Target, a carrier domain-containing protein from Pseudonocardiaceae: MPTPAFDSILLRHLRFAPDGQPLEPDASLRELGLDSMRSVELLFDLEDHYQVTLDEEALNAATFATPRSLYDAVLRAGGSESGALAS

Starting antibody Fv, numbered sequentially along each chain: VH: EVQLLESGGGLVQPGGSLRLSCGASGFNFRHAEISWVRQAPQKGLEWVSGISGLLGTTNYADSVKGRFTISRDNSRNTVYLQMNSLRAEDTAIYYCAKAMFDERTRRYLAGLGPWGQGTLVTVSS VL: DIVMTQSPDSLAVSLGERATINCKSSQSLFDSDYGKNALAWYQQKPGQPPKVLISWASLRASGVPDRFSGSGSGTDFTLTINSLQAEDVAVYFCQQTVSFPWTFGQGTRLEIK

The predicted pose of the binder on its target:
């Protein structure tokens, strides 16, 4: 499950995110306003915060489809909330 | 050093096809946005097509939509432009160019740089 | 499509003097996602590809001399070259990147008077 810390990073890149509501873990990021150039910027923010690097197999449309799929990719790359940087 | 090098230009008859290549080095190619821009002697600069990094989203100018296809091969650090149904008005120098990206802030900037040296496409009977 | 119109089409300026090139867009170039105007300026010398001078309407690109400056917002933009030098003879283009298709101005040819 994506955490509030993860969601706060993600929300910075979502043009149409709902006001005052938690992100649904399976909501479409594209429909929430994540475009392809913003996806690159989001990737870097996540990698910097969690101190990980997503490999080529993780960098695809399915990974960036929902908050859950993207968070799971961060975890698979070795990220954790205890090892994350405050940003 | 960031470098882009176009190839595949040449002389072709109307209705013909060419494939241009843009070889890239010196930057993170997987994440880069790459565009093709052409320059005809009498028309100035025209953005033709672009392909995003990461997700590979494509965009085309109306003048080439349906005839040109942009693609990328990340294993070869190369972007391609397949040009079909060529017309005389497609005659131009074709440049590939990278969207500017500030490595310090990890953010895109407005504009294209650097550019390759270009490859000439001539469509003539 | 956003139409980009430059003025003048050409100009001649004496060495050491100021050159001013204008660019007008048919729609606002303000990009609300970045909070900036998505306009770039380019210099192109004969036989060479364009070289970016200015990003975000006013941000000088790396390695560009400080005699080049950009200003403006919304639909009206200006490239200024202070103390013109011989190597500044070129064609100058503006470009918007707020929406696809990205479009260029028709170019302004700058010569030494």
């Amino acid at each position: 499950m994506p955490t509030p810390a993860f969601d706060s990073i993600l929300l910075r890149h979502l043009r149409f995110a709902p006001d005052g509501q938690p992100l649904e873990p399976d909501a479409s990021l594209r429909e929430l306003g994540l475009d392809s150039m913003r996806s690159v910027e989001l990737l870097f923010d996540l990698e910097d915060h969690y101190q990980v690097t997503l490999d080529e197999e993780a960098l695809n449309a399915a990974t960036f489809a929902t908050p859950r799929s993207l968070y799971d990719a961060v975890l698979r790359a070795g990220g954790s909330e205890s090892g994350a940087l405050a940003s | 050093e960031v470098q882009l090098l176009e190839s595949g230009g040449g002389l072709v008859q109307p209705g013909g096809s060419l494939r241009l290549s843009c070889g890239a080095s010196g930057f993170n190619f997987r994440h880069a946005e790459i565009s093709w821009v052409r320059q005809a002697p009498q028309k100035g600069l025209e953005w033709v097509s672009g392909i995003s990094g990461l997700l590979g989203t494509t965009n085309y100018a109306d003048s080439v939509k349906g005839r040109f296809t942009i693609s990328r091969d990340n294993s070869r650090n190369t972007v391609y432009l397949q040009m079909n149904s060529l017309r005389a008005e497609d005659t131009a120098i074709y440049y590939c160019a990278k969207a500017m990206f500030d490595e310090r802030t990890r953010r895109y900037l407005a504009g294209l740089g650097p550019w390759g040296q270009g490859t000439l496409v001539t469509v003539s009977s | 499509d956003i139409v980009m119109t430059q003025s003048p089409d050409s100009l001649a300026v004496s060495l050491g003097e100021r050159a001013t090139i204008n660019c007008k867009s048919s729609q606002s170039l303000f990009d609300s996602d970045y909070g900036k105007n998505a306009l770039a300026w380019y210099q192109q010398k004969p036989g060479q590809p364009p070289k970016v001078l200015i990003s975000w309407a006013s941000l000088r690109a790396s390695g560009v001399p400080d005699r080049f400056s950009g200003s403006g917002s919304g639909t009206d933009f200006t490239l200024t070259i202070n103390s013109l030098q011989a190597e500044d003879v070129a064609v100058y283009f503006c470009q918007q990147t707020v929406s696809f298709p990205w479009t260029f101005g028709q170019g302004t040819r700058l010569e030494i008077k």

All structures and binding effects below are model predictions, and experiments might show something different.

## Step 1: heavy-chain Arg107Thr

Taken alone, the Arg107Thr variant was predicted to bind less tightly than the starting design, which served as the first template. In CDR-H3, the arginine had rested against target Glu41 and formed a salt bridge with target Asp45. Threonine kept the Glu41 contact, but it is short and uncharged, and the bridge disappeared. A few contacts shifted elsewhere, though the lost charge pair on this acidic stretch of helix was the likeliest cause. Arg107 stayed.

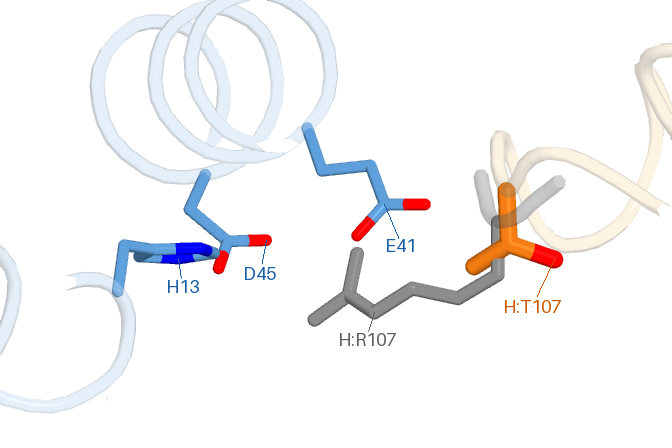
Heavy-chain Arg107Thr, with the old side chain in gray, the new one in orange, and target His13, Glu41 and Asp45 in blue. Dashes in these pictures mark polar contacts in a single prediction; only those that persist from model to model count as bonds in the text.

## Step 2: heavy-chain Tyr108Asp

Predicted affinity following Tyr108Asp, with the template as reference, decreased sharply. This CDR-H3 tyrosine had covered target Met37, Val40 and Glu41, and its backbone had hydrogen-bonded to Glu41. The variant could not be placed reliably on the target, so its contacts were unknown. Plausibly, aspartate both removed a broad packing surface and brought a negative charge close to Glu41. The substitution was dropped.

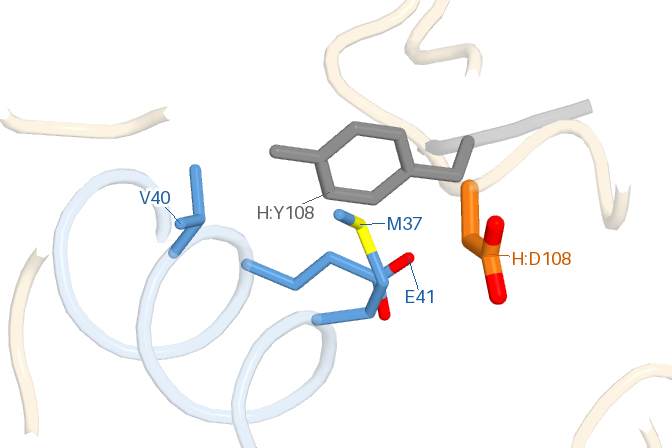
Heavy-chain Tyr108Asp with target Met37, Val40 and Glu41.

## Step 3: heavy-chain Arg106Lys

The computed effect of Arg106Lys on affinity was beneficial. Arginine at this CDR-H3 position had lain against target Phe44 and paired with target Asp48. Lysine retained the positive charge and the Phe44 contact but gave up the salt bridge. With nothing visibly gained, the contacts did not explain the improvement, although they suggested that this particular bridge was dispensable. The Lys106 variant became the template.

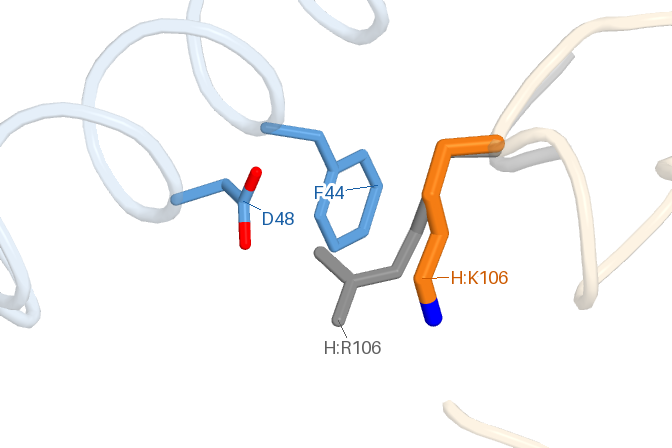
Heavy-chain Arg106Lys with target Phe44 and Asp48.

## Step 4: heavy-chain Thr57Pro

Taken on its own, Thr57Pro appeared binding-neutral in the prediction. The CDR-H2 threonine had only grazed target Ser36, and proline made no lasting contact. Elsewhere, heavy-chain Arg30 gained a salt bridge to target Glu47 and a hydrogen bond to the backbone of target Leu54, and heavy-chain Glu33 hydrogen-bonded to target Ser36. Light-chain Asp33 lost its bridge to target Arg15. These rearrangements brought no net benefit, and the template kept Thr57.

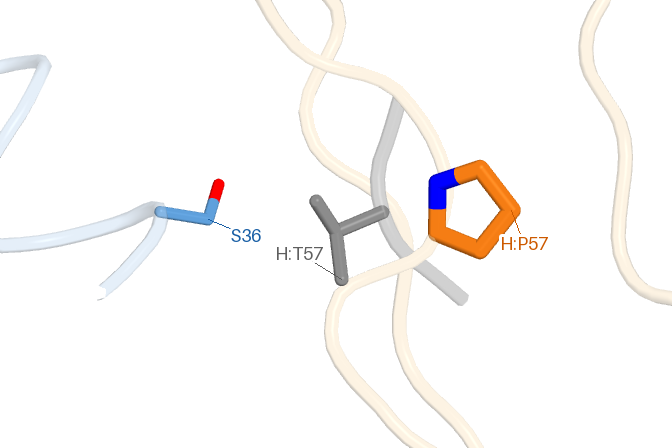
Heavy-chain Thr57Pro with target Ser36.

## Step 5: heavy-chain His31Leu

His31Leu improved predicted binding. Both residues at this CDR-H1 position sat against target Leu43 and Phe44, so the partners were unchanged, but nonpolar leucine probably suited that hydrophobic patch better than the polar imidazole did. Two new contacts may also have helped: heavy-chain Arg30 hydrogen-bonded to the backbone of target Leu59, and heavy-chain Phe101 reached target Val40. Leu31 joined Lys106 in the template.

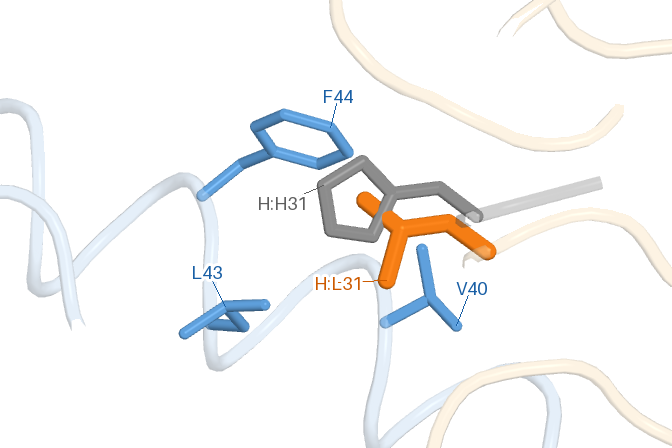
Heavy-chain His31Leu with target Val40, Leu43 and Phe44.

## Step 6: light-chain Asp33Leu

By itself, the Asp33Leu variant was expected to bind more tightly than the template. The CDR-L1 aspartate had formed a salt bridge with target Arg15 and touched target Arg38. Leucine gave up the charge pair and settled against target His13, Leu14, Arg15 and Arg38.

Arginine has a hydrocarbon stem as well as a charged tip, so it can make a good neighbor for leucine, and the wider packing apparently outweighed the bridge. The aspartate had also been close to target Asp35 in the starting design, so relief of repulsion may have contributed. Leu33 was carried forward.

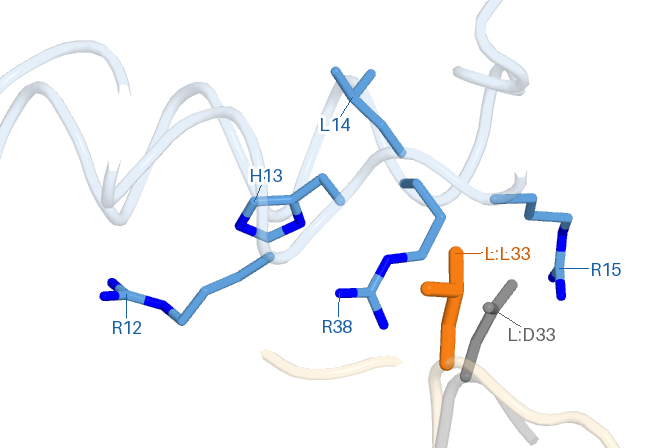
Light-chain Asp33Leu with target Arg12, His13, Leu14, Arg15 and Arg38.

## Step 7: heavy-chain Leu54His

Relative to the template, modelled affinity was maintained following Leu54His. The CDR-H2 leucine had nestled among target Ser39, Val40, Leu59 and Phe64. Histidine kept those neighbors and added a hydrogen bond to Ser39, plus a backbone-to-backbone one with target Ala61. Heavy-chain Glu33 also bonded to target Ser36.

In exchange, heavy-chain Arg30 lost its bond to target Leu59, and heavy-chain Leu55 lost touch with target Ala61. Those losses, or the cost of burying a polar ring, may have cancelled the gains. The template kept Leu54.

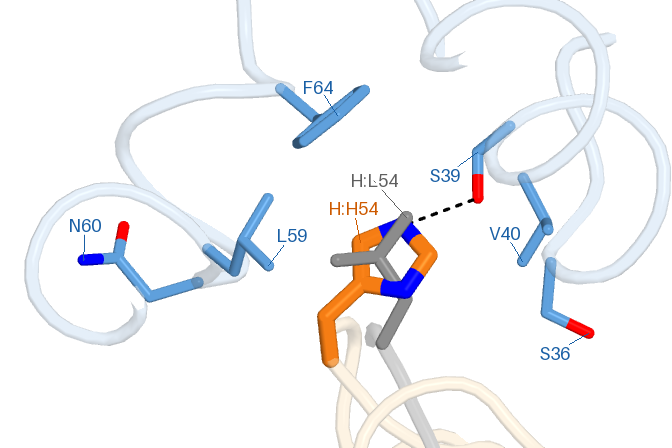
Heavy-chain Leu54His with target Ser36, Ser39, Val40, Leu59, Asn60 and Phe64.

## Step 8: heavy-chain Phe101Pro

The predicted effect of Phe101Pro on affinity was strongly detrimental. Proline at this CDR-H3 position still touched target Val40 and Phe44, as phenylalanine had. However, heavy-chain Tyr108 came away from Val40, and heavy-chain Leu55 from target Ser36 and Ala61, while heavy-chain Met100 picked up target Met37.

These shifts only partly accounted for so large a drop. Proline offers much less surface than a phenyl ring and restricts the backbone, so it may have both thinned the packing and distorted the loop. Phe101 was retained.

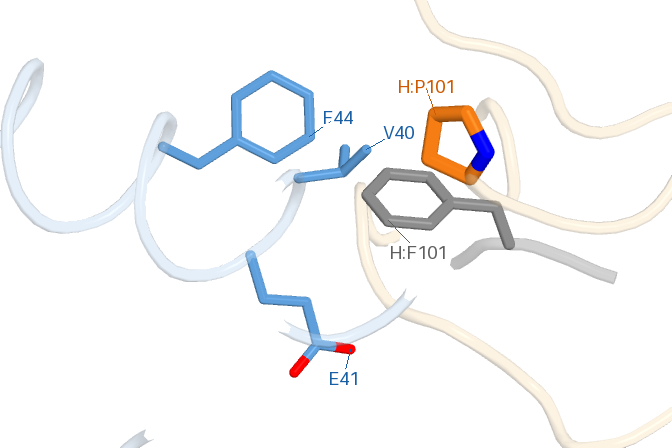
Heavy-chain Phe101Pro with target Val40, Glu41 and Phe44.

## Step 9: heavy-chain Tyr108Phe

On its own, Tyr108Phe appeared neutral for computed binding. Phenylalanine preserved the contacts with target Met37, Val40 and Glu41, including the hydrogen bond to Glu41, which came from the binder's backbone. Some packing by heavy-chain Leu55 and Phe101 shifted or lapsed. Set beside the aspartate result, this suggested that the ring mattered and the hydroxyl added little. Tyr108 remained in the template.

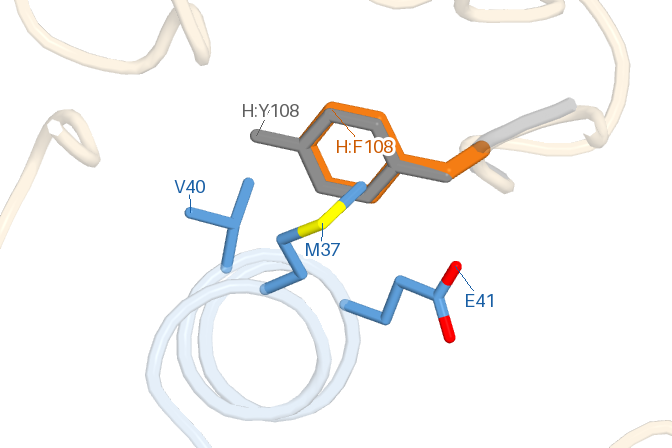
Heavy-chain Tyr108Phe with target Met37, Val40 and Glu41.

## Step 10: light-chain Ser32Glu

Ser32Glu had no clear effect on predicted binding. Serine at this CDR-L1 position had only brushed target Arg15, and glutamate did the same. Although the charges were complementary, no salt bridge formed: being near an arginine does not guarantee a pairing. The substitution was not adopted.

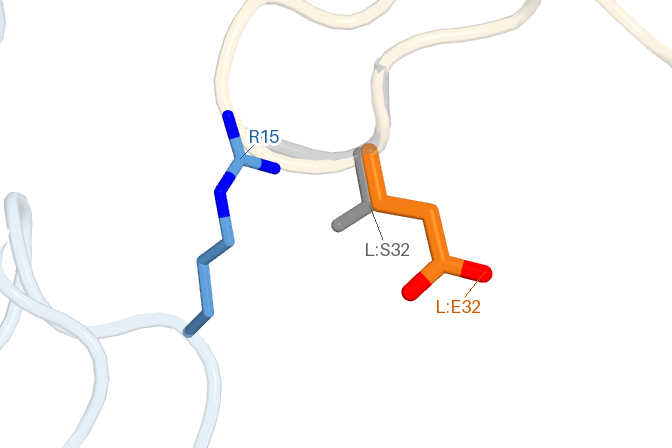
Light-chain Ser32Glu with target Arg15.

## Step 11: heavy-chain Arg30Gln

Taken alone, the Arg30Gln variant was predicted to bind about as tightly as the template. The CDR-H1 arginine had made a salt bridge with target Glu56 and a hydrogen bond to the backbone of target Leu59. Glutamine simply leaned on Glu56. The polar links seemed to be worth little overall, perhaps because water competed for the same groups. Arg30 stayed.

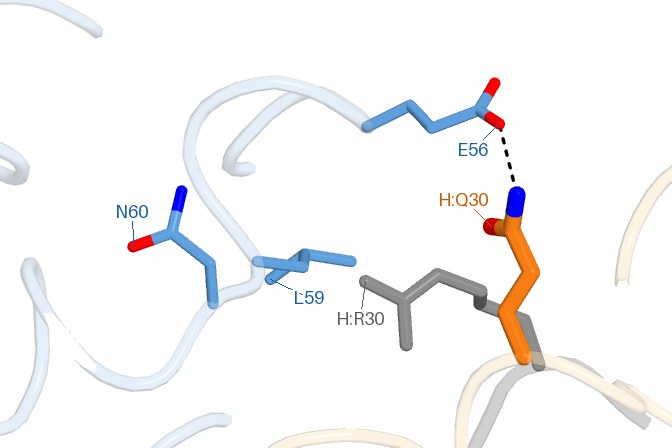
Heavy-chain Arg30Gln with target Glu56, Leu59 and Asn60.

## Step 12: light-chain Leu33Met

Following Leu33Met, computed affinity stayed at about the template's level. Methionine lay against the same target residues as leucine: His13, Leu14, Arg15 and Arg38. That fitted the idea that this site favored a fairly large nonpolar side chain without requiring leucine's exact shape. The template kept Leu33.

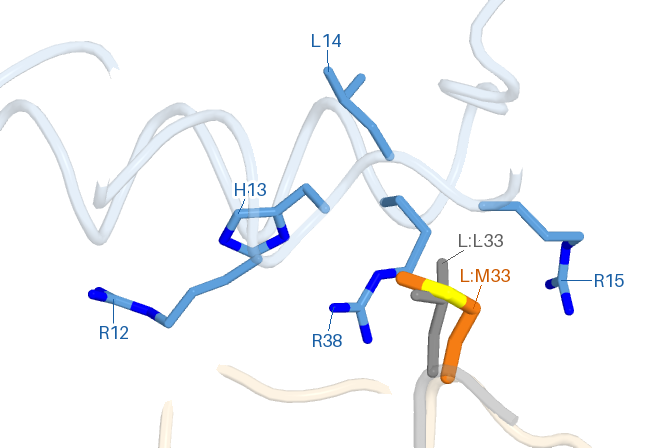
Light-chain Leu33Met with target Arg12, His13, Leu14, Arg15 and Arg38.

## Step 13: light-chain Thr97Ser

For Thr97Ser, no appreciable effect on affinity was predicted. Neither residue at this CDR-L3 position held a persistent contact with the target, so removing a methyl group presumably left the binding surface much as it was. The template was unchanged.

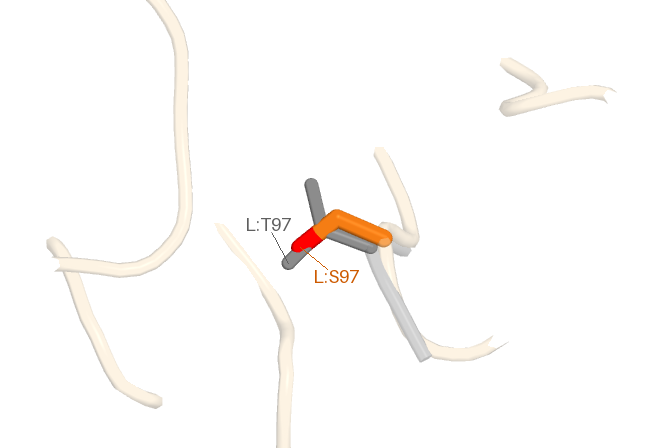
Light-chain Thr97Ser, with no target residue near enough to be drawn.

## Step 14: light-chain Ser32Leu

Considered by itself, Ser32Leu appeared binding-neutral in the model. Like serine and glutamate, leucine made only glancing contact with target Arg15. Farther away, heavy-chain Glu33 gained a hydrogen bond to target Ser36, and heavy-chain Leu55 left target Ala61. Leucine had helped at the adjacent light-chain position 33, but here it seemed to have little surface within reach. Ser32 was retained.

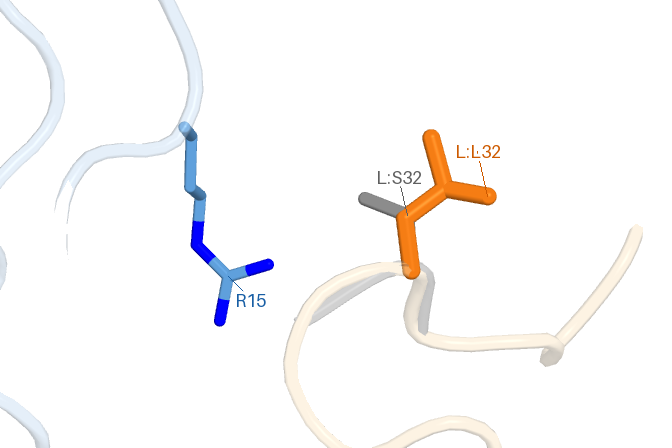
Light-chain Ser32Leu with target Arg15.

## Step 15: heavy-chain Leu54Ile

Leu54Ile left predicted binding essentially unchanged. Isoleucine held on to target Val40, Leu59 and Phe64 and traded target Ser39 for Leu43 and Asn60, while heavy-chain Leu55 lost its contact with target Ala61. This largely hydrophobic site apparently accommodated either branching pattern. The template again kept Leu54.

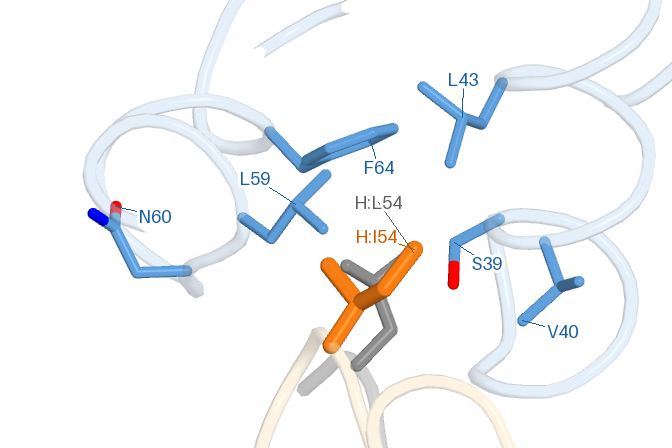
Heavy-chain Leu54Ile with target Ser39, Val40, Leu43, Leu59, Asn60 and Phe64.

## Step 16: heavy-chain Arg30Met

The Arg30Met variant was expected to bind about as tightly as the template. Methionine replaced the arginine's salt bridge and hydrogen bond with simple packing against the same target residues, Glu56 and Leu59. Together with the glutamine result, this implied that the position did not need a positive charge. The substitution was not carried forward.

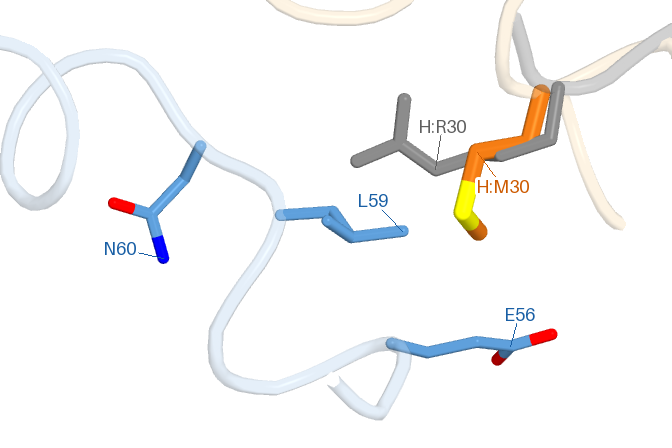
Heavy-chain Arg30Met with target Glu56, Leu59 and Asn60.

## The final design and what the target favored

The best design overall combined heavy-chain His31Leu and Arg106Lys with light-chain Asp33Leu, and it was predicted to bind far better than the starting Fv.

Its sequence: VH: EVQLLESGGGLVQPGGSLRLSCGASGFNFRLAEISWVRQAPQKGLEWVSGISGLLGTTNYADSVKGRFTISRDNSRNTVYLQMNSLRAEDTAIYYCAKAMFDERTKRYLAGLGPWGQGTLVTVSS VL: DIVMTQSPDSLAVSLGERATINCKSSQSLFDSLYGKNALAWYQQKPGQPPKVLISWASLRASGVPDRFSGSGSGTDFTLTINSLQAEDVAVYFCQQTVSFPWTFGQGTRLEIK

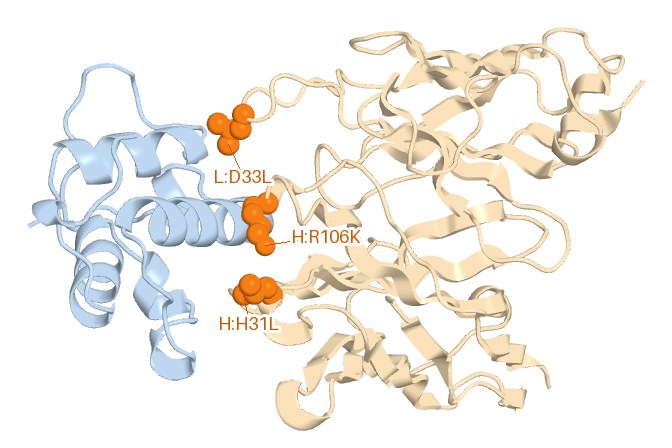
The whole final complex, with the target in pale blue, the binder in pale orange and the side chains that differ from the start as orange spheres.

The predictions favored nonpolar coverage of the target helix bearing Met37, Val40, Leu43 and Phe44. That meant phenylalanine at heavy-chain 101, tyrosine or phenylalanine at heavy-chain 108, and leucine over histidine at heavy-chain 31. Heavy-chain Leu54 and Leu55 extended the interface to target Phe64, with isoleucine or histidine also tolerated at 54. Leucine or methionine at light-chain 33 suited the patch formed by target His13, Leu14, Arg15 and Arg38.

Charge was favored selectively. Heavy-chain Arg107, paired with target Asp45, was preferred to threonine, whereas heavy-chain 106 did better as lysine despite losing a salt bridge. Heavy-chain 30 and 57 and light-chain 32 and 97 were indifferent to the substitutions tried. In the final model, light-chain Asp31 paired with target Arg15, light-chain Tyr34 hydrogen-bonded to target Glu41, and light-chain Trp102 rested on target Met37, but none of these was varied.

Going by the predictions, the things to avoid were all in CDR-H3: proline at 101 and aspartate at 108 above all, and, less severely, a short neutral residue such as threonine at 107.